Student: Which surface of the target, an insect dihydrofolate reductase, does this nanobody cover? Here are the sequences.

Target: MSQVKLNLIAAACDNMGIGVNGALPWRLKKEMAYFTTMTSKVSEPTKVNAVIMGRRTWDCIPDKYRPLQDRVNIVLTHNVDSVKENVPEGVMVFPGLDEAIKYIEGREDIESTWVIGGSSIYRAAMTHPNCGKIYLTEIQKSFDCDTFFPNIDKQQFHLVDEEQIPGEKQVEGNISYYFRVYKKL

Starting nanobody: EVQLVESGGGLVQAGGSLRLSCAASGFNYRIDYMYWYRQAPGKEREWVAAIDITGDEYYADSVKGRFTISRDNSKNTVYLQMNSLKPEDTAVYYCNVKVDDYDDEPERYWGQGTQVTVSS

Modelled complex:
Amino acid sequence: MSQVKLNLIAAACDNMGIGVNGALPWRLKKEMAYFTTMTSKVSEPTKVNAVIMGRRTWDCIPDKYRPLQDRVNIVLTHNVDSVKENVPEGVMVFPGLDEAIKYIEGREDIESTWVIGGSSIYRAAMTHPNCGKIYLTEIQKSFDCDTFFPNIDKQQFHLVDEEQIPGEKQVEGNISYYFRVYKKL
Amino acid sequence: EVQLVESGGGLVQAGGSLRLSCAASGFNYRIDYMYWYRQAPGKEREWVAAIDITGDEYYADSVKGRFTISRDNSKNTVYLQMNSLKPEDTAVYYCNVKVDDYDDEPERYWGQGTQVTVSS
């Protein structure tokens, strides 16, 4: 079996901001559709993807949209037992990335694994030996934020093209952005 | 319990420098983000800079290249080195903190702040 790779996916504005008070400071429908497509798409109908998130990110998803549909939802918390009692059946709860990876390794039906936030989970994944690619939507506008995506060390990661990902500027309203993919050298 | 104590403010001429510090105490979990905000008279409080537990630094556009944020994790203390100060940097400067994504955050606390006045 292949080693599990942690793909990071986020949208960040100028100054690397990803959120404020548990919410996105922008509303980009095409970008949200991109997130859903990338985290859900599988090569075979018998496969499924996993999404890994911190407990605060889980709490910030509105009840009617969680668990994220068609994906194995994995929540990381220091308080595993109490959180496990309060999440829907089928949501997995672990104390850290290593435990989540071990669970995913035991599932042959999980095709790819996506780290979806927050900041401390992105940092842990980016420095983890199992770090895969970074899918970063780079929004070309500044917003006030209180959480940030980790700085990407360009000596370790380089920008790549992926065939199914548009490389050209995207525009929604007065906001432009790019879908960027970074791969470890 | 939880305390945030800012210091280092003062009066300085334009082009001068100041170094602010803020000591944080009373938190049960490791502090993930430490922040500086400022508020000029009659204006909204605005974010200035942030630094995370690994030392990644984030700056508002208005201060990039002039201000440097740093932290000492052993003391739970955040610093703001302010160089090339301008009159528009005049404000009360506040620090704030945030714990990691795994657990509940404490309530946001604002200290009394420290006044920075930049004269021409």

Tutor: It covers helices bearing target Arg55, Arg56 and Arg123, a strand from Asp146 to Phe148, and nearby loops. Numbering runs sequentially along each chain, without an antibody scheme. All structures and binding outcomes here are computational estimates, and none has been measured.

Student: What happens with Asp56→Asn in the binder's CDR2 and Lys98→Arg in CDR3?

Tutor: Computed binding goes up sharply, and this variant becomes the parent sequence. Binder Lys98 rested against target Thr147, whereas arginine forms a salt bridge with target Asp146, though it stays near the like-charged target Arg56. Binder Asn56 hydrogen-bonds to target Asn151, whose backbone the aspartate bonded. The new bridge plausibly helps, but neither change is tested alone.

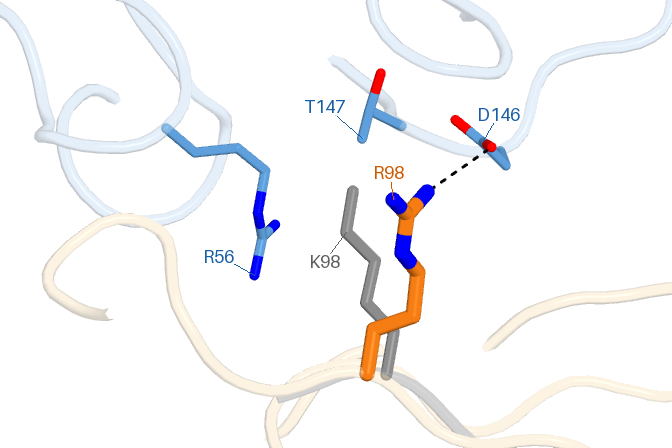
Lys98→Arg near target Arg56, Asp146 and Thr147, with the old side chain gray, the new one orange and target residues blue. Here and below, any dashes link polar atoms that lie close in one sampled model; only those that persist from model to model count as bonds in the text.

Student: And Asp52→Asn, Glu57→Met and Tyr58→Arg, all in CDR2?

Tutor: Computed binding goes down steeply. Binder Asp52 paired with target Arg123, Tyr58 lay against target Met16 and Phe148, and Glu57 only grazed the target. The variant has no reliable placement, perhaps because it gives up both a charge pair and an aromatic contact.

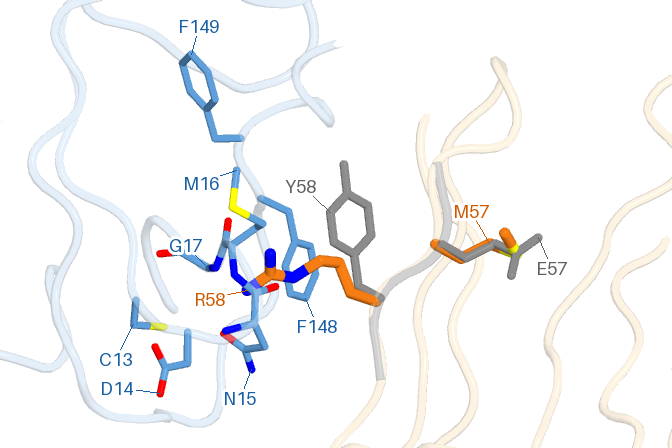
Tyr58→Arg and Glu57→Met, overlaid on the parent's pose near target Met16, Phe148 and Phe149.

Student: What about Asp52→His with Asp100→Gln in CDR3?

Tutor: Again computed binding goes far down, and the binder's position becomes uncertain. Histidine is a poor substitute for the acid facing target Arg123. However, binder Asp100, which made a backbone hydrogen bond to target Arg56, changes too, so the cause is unresolved.

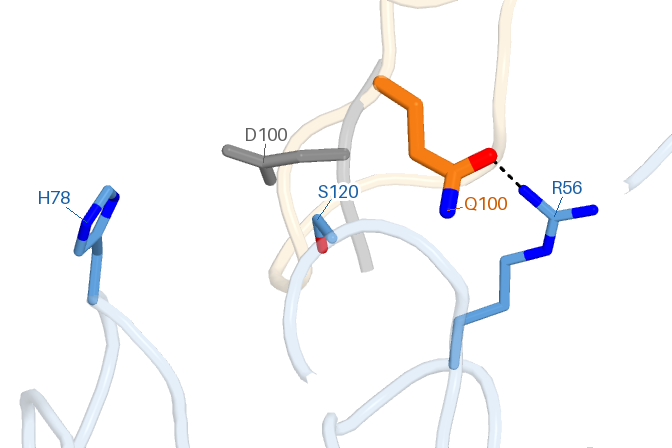
Asp100→Gln with target Arg56, His78 and Ser120.

Student: How does Asp103→Gln in CDR3 fare?

Tutor: Computed binding goes up, so Gln103 joins the parent sequence. Glutamine keeps the contact with target His78 but loses aspartate's hydrogen bond to target Asn79, while binder Asp101 settles against target Ser120. Removing a charge from this very acidic loop may help, though the contacts don't clearly explain the gain.

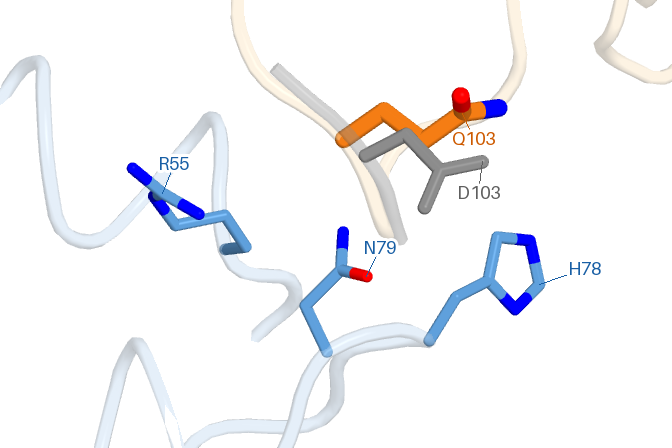
Asp103→Gln beside target Arg55, His78 and Asn79.

Student: Suppose we combine Asp52→Tyr with Asp101→Glu and Tyr102→Lys in CDR3.

Tutor: Computed binding goes down heavily, leaving no dependable pose. In the parent, binder Asp101 pairs with target Arg56 and hydrogen-bonds to target Ser119 and Ser120, while Tyr102 nestles against target Leu76, Thr77, His78 and Ile121. A longer acid and a charged lysine may both fit poorly, and the partner for target Arg123 is also gone.

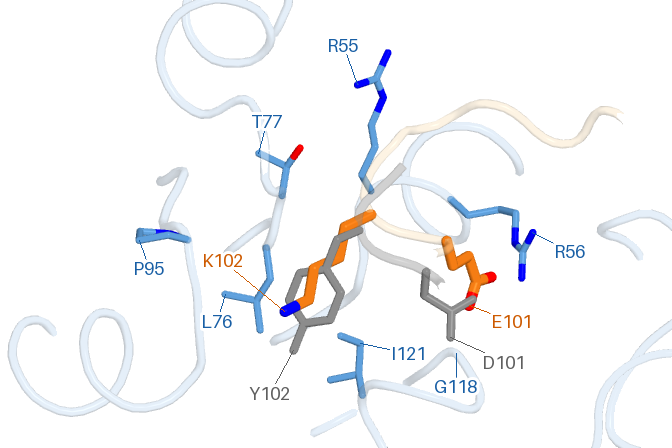
Asp101→Glu and Tyr102→Lys, superimposed on the parent's pose near target Arg56, Leu76 and Ile121.

Student: What does Tyr102→Ile do alone?

Tutor: It makes computed binding go down. Isoleucine still touches target Leu76, Thr77 and His78, but loses target Ile121 and the backbone hydrogen bond to Thr77. Binder Asp101 also loses contacts, despite new hydrogen bonds elsewhere in the loop. The larger ring probably fills this site better and steadies its neighbor.

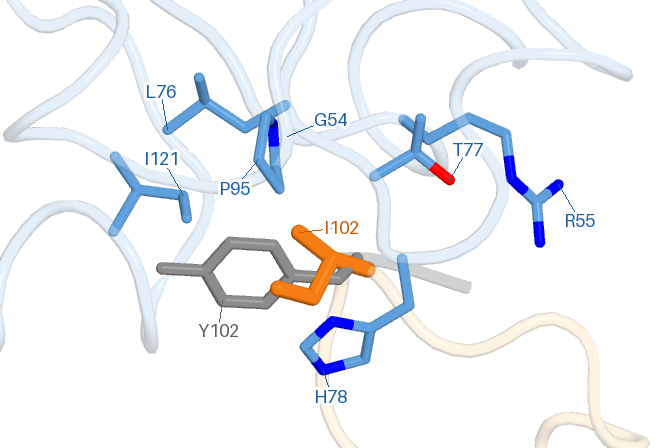
Tyr102→Ile among target Leu76, Thr77, His78 and Ile121.

Student: And Asp100→Leu?

Tutor: Computed binding goes down here too. In the current parent, binder Asp100 hydrogen-bonds to target His78. Leucine's side chain cannot, and it merely brushes target Arg56 and Arg123. Binder Val99 and Asp101 also trade away some backbone bonds, so the aspartate may help position the loop.

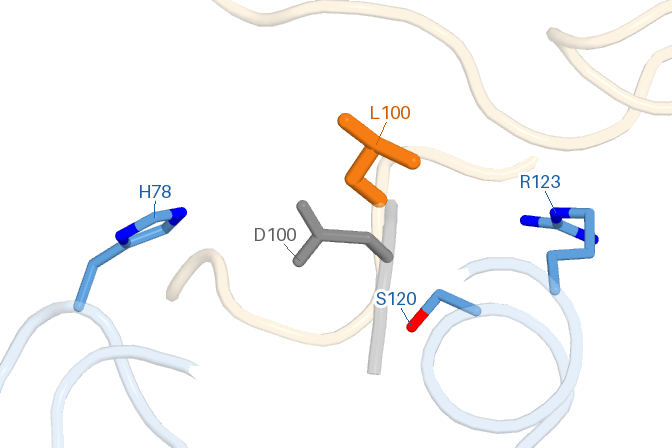
Asp100→Leu with target His78, Ser120 and Arg123.

Student: What comes of Asn28→Ser in CDR1, together with Tyr102→Ile and Gln103→Asp?

Tutor: Computed binding holds about level, and the parent sequence stays. Binder position 28 has no lasting target contact either way. Ile102 reaches target Ile121 but loses Thr77, and Asp103 hydrogen-bonds to target His78, which glutamine only touched. That bond may offset the isoleucine's cost, although Asp103 isn't isolated here.

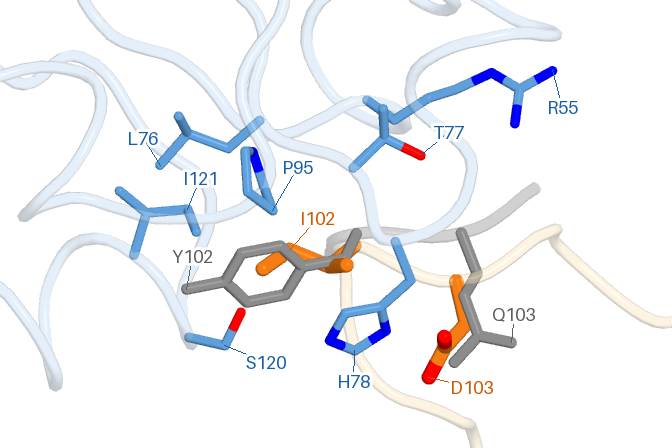
Tyr102→Ile and Gln103→Asp near target Leu76, His78 and Ile121.

Student: How about Ile53→Val and Tyr58→Thr in CDR2?

Tutor: Computed binding goes down a long way, with no settled arrangement for the complex. Binder Ile53 scarcely met target Arg123, whereas Tyr58 covered target Met16 and Phe148 and hydrogen-bonded to the backbone of Phe149. Threonine is probably too short for that job, making it the likelier cause.

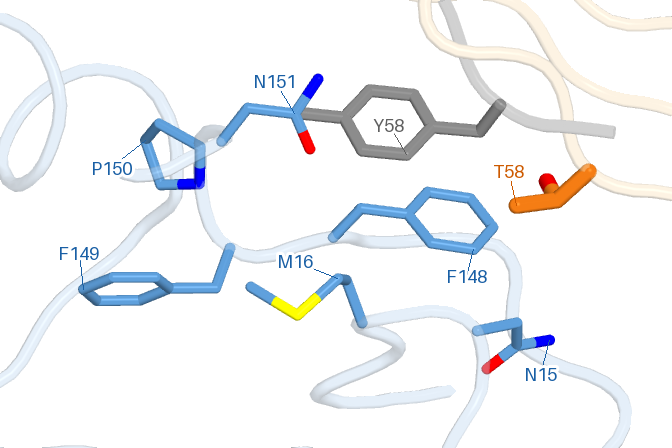
Tyr58→Thr near target Met16, Phe148 and Phe149.

Student: What if Glu57→Thr accompanies Tyr102→Ile?

Tutor: Then computed binding goes down markedly. Binder Ile102 lacks tyrosine's contact with target Ile121, and binder Glu105 loses its salt bridge to target Arg56. The drop exceeds that for isoleucine alone, suggesting an added cost from Thr57. Its own contacts don't explain this, since both residues at 57 only skim target Asn151.

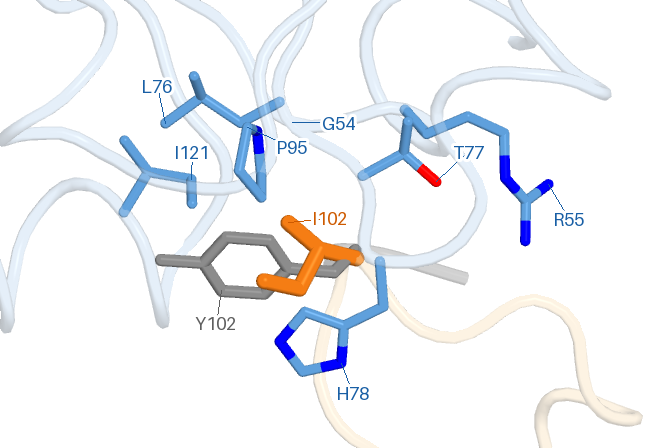
Tyr102→Ile beside target Leu76, Thr77, His78 and Ile121.

Student: And Asp32→Glu in CDR1 with Tyr59→Glu in CDR2?

Tutor: With those, computed binding goes down. Binder Glu32 keeps the salt bridge to target Arg123 and adds contact with target Ser120, while Glu59 loses tyrosine's faint touch on target Asn15. Binder Trp47, Asp52 and Tyr58 lose close contact with target Phe148, Arg123 and Met16, respectively. Either change might be loosening that face.

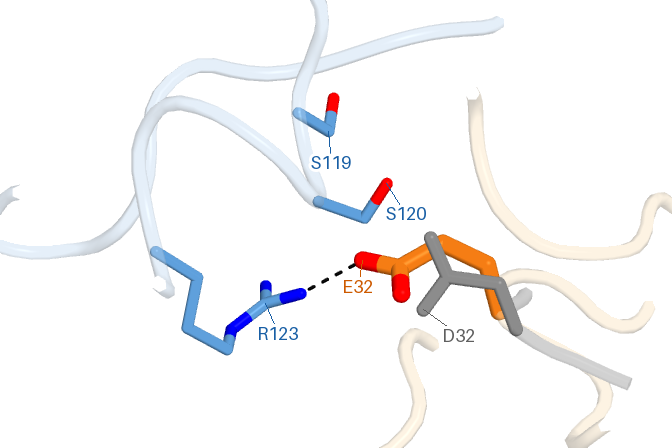
Asp32→Glu near target Ser119, Ser120 and Arg123.

Student: What follows from Tyr35→Phe in CDR1, Tyr59→Ile and Asp101→Thr?

Tutor: Computed binding goes down substantially. Without the hydroxyl, binder Phe35 cannot hydrogen-bond to the backbone of target Asp146, and position 59 stays marginal. Thr101 keeps none of aspartate's network around target Arg56, Ser119 and Ser120, and binder Tyr102 slips off target Leu76. The lost network may matter most, but the changes aren't separated.

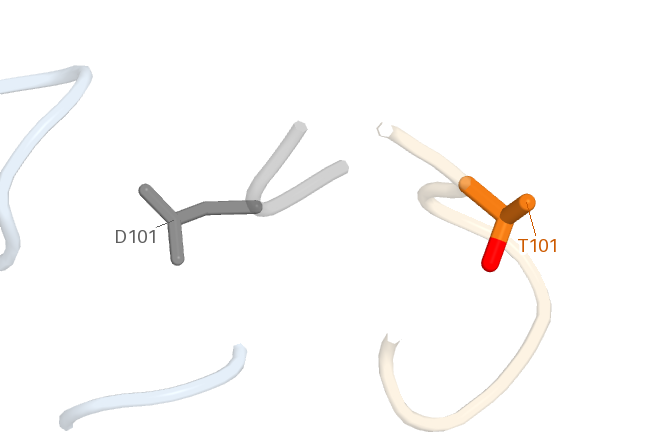
Asp101→Thr, with the old binder laid onto the new pose and no target residue near enough to draw.

Student: What about Arg30→Lys in CDR1 with Tyr102→Ile and Gln103→Asp?

Tutor: Computed binding is essentially unchanged, so the parent sequence stands. Neither residue at binder position 30 engages the target consistently. Ile102 retains tyrosine's contacts this time, and Asp103 hydrogen-bonds to target His78 and, through the backbone, Arg55. This again suggests that aspartate compensates when isoleucine sits beside it.

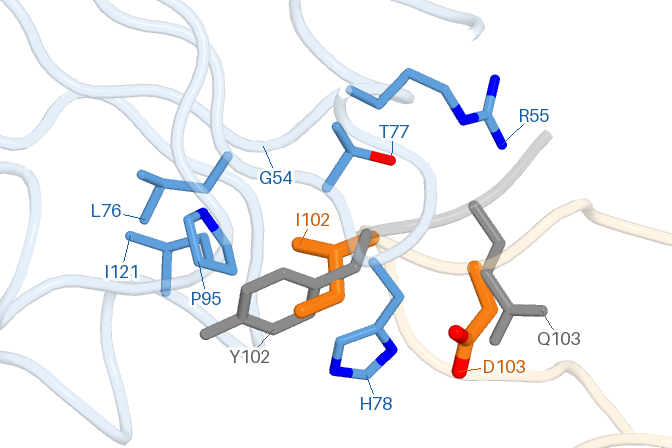
Tyr102→Ile and Gln103→Asp with target Arg55, Thr77, His78 and Ile121.

Student: And Asp100→Ser paired with Tyr102→Lys?

Tutor: That pair sends computed binding far down. Binder Ser100 loses the hydrogen bond to target His78. Lys102 touches only His78, giving up target Leu76, Thr77 and Ile121, and binder Asp101 loses close contact with target Ser120 and Ile121. A charged, flexible chain probably suits this partly hydrophobic site badly, though serine may contribute.

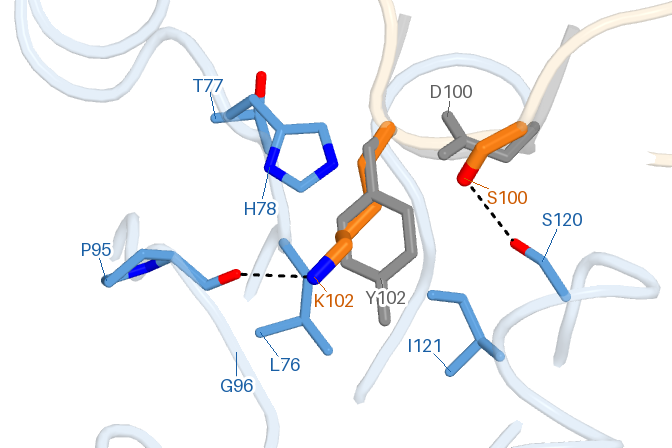
Tyr102→Lys and Asp100→Ser near target Leu76, His78 and Ile121.

Student: How do Tyr29→Lys in CDR1 and Gln103→Asp and Asp104→Asn in CDR3 fare together?

Tutor: Computed binding goes up, and all three enter the parent sequence. Binder Asp104 had paired with target Arg55 but sat near the like-charged target Asp59, whereas Asn104 hardly meets the target. Asp103 takes over the Arg55 salt bridge and hydrogen-bonds to target Thr77, His78 and Asn79, though binder Val99 and Asp101 lose backbone bonds. Position 29 stays out of steady contact. Moving the charge plausibly keeps the attraction while easing the repulsion, which could explain why Asp103 suits this loop although glutamine did better in an earlier one.

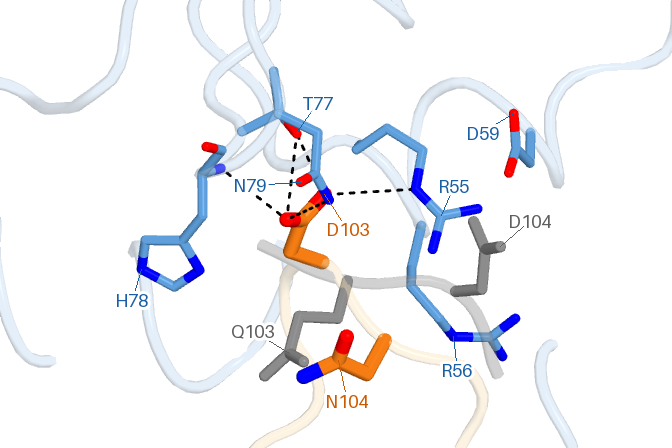
Gln103→Asp and Asp104→Asn among target Arg55, Asp59, Thr77, His78 and Asn79.

Student: What happens with Asp32→Leu and Tyr33→Arg in CDR1?

Tutor: Computed binding goes down drastically, and no trustworthy pose emerges. Leucine cannot replace binder Asp32's salt bridge to target Arg123. Tyr33 lay across target Ser119, Thr147 and Phe148, hydrogen-bonding to Ser119 and the Phe148 backbone. Arginine removes that ring and brings positive charge toward Arg123, so both changes could hurt.

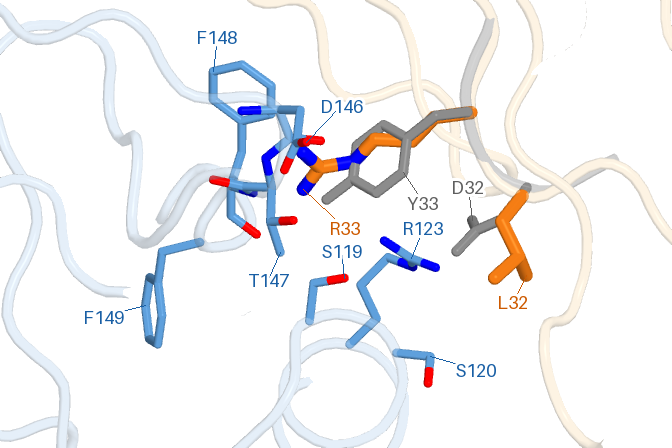
Tyr33→Arg and Asp32→Leu, placed on the parent's pose near target Ser119, Arg123 and Phe148.

Student: Which design comes out best overall?

Tutor: It is the one carrying Tyr29→Lys, Asp56→Asn, Lys98→Arg and Asp104→Asn, with position 103 back at aspartate. Its computed binding is far above the start, and its interface is confidently predicted.

Final nanobody: EVQLVESGGGLVQAGGSLRLSCAASGFNKRIDYMYWYRQAPGKEREWVAAIDITGNEYYADSVKGRFTISRDNSKNTVYLQMNSLKPEDTAVYYCNVRVDDYDNEPERYWGQGTQVTVSS

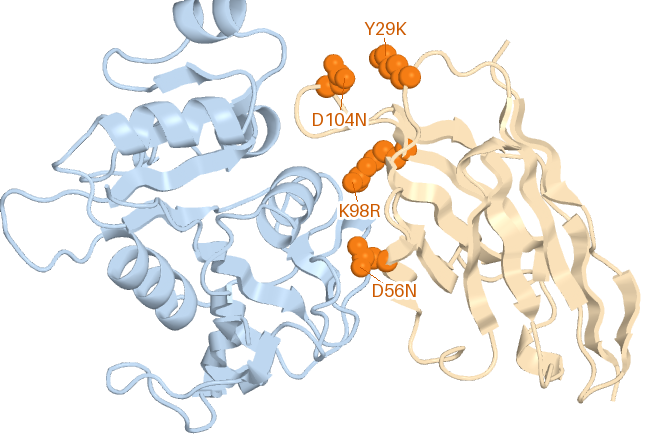
The final complex, with the target pale blue, the binder pale orange and side chains that differ from the start as orange spheres.

Student: So what does this target want from a binder?

Tutor: The predictions favor aromatic contacts flanked by matched charges, though much of the evidence comes from combined changes. Binder Tyr33, Trp47 and Tyr58 surround target Phe148, and Tyr102 covers target Leu76, Thr77, His78 and Ile121. Binder Asp32 and Asp52 pair with target Arg123, while Arg98, Arg108 and the hydroxyl of Tyr35 engage target Asp146. Neutral Asn56 meets target Asn151, and an acid at 103 beside a neutral 104 suits target Arg55.

They disfavor shrinking the tyrosines at 58 and 102, putting positive charge at 33, 58 or 102, and removing the acids facing target Arg123. Acids close to target Asp59 look best avoided, although binder Glu105 still sits there. Binder Asp100 and Asp101 seem worth keeping even without steady contacts in the final model, since computed binding goes down in every variant that replaces either.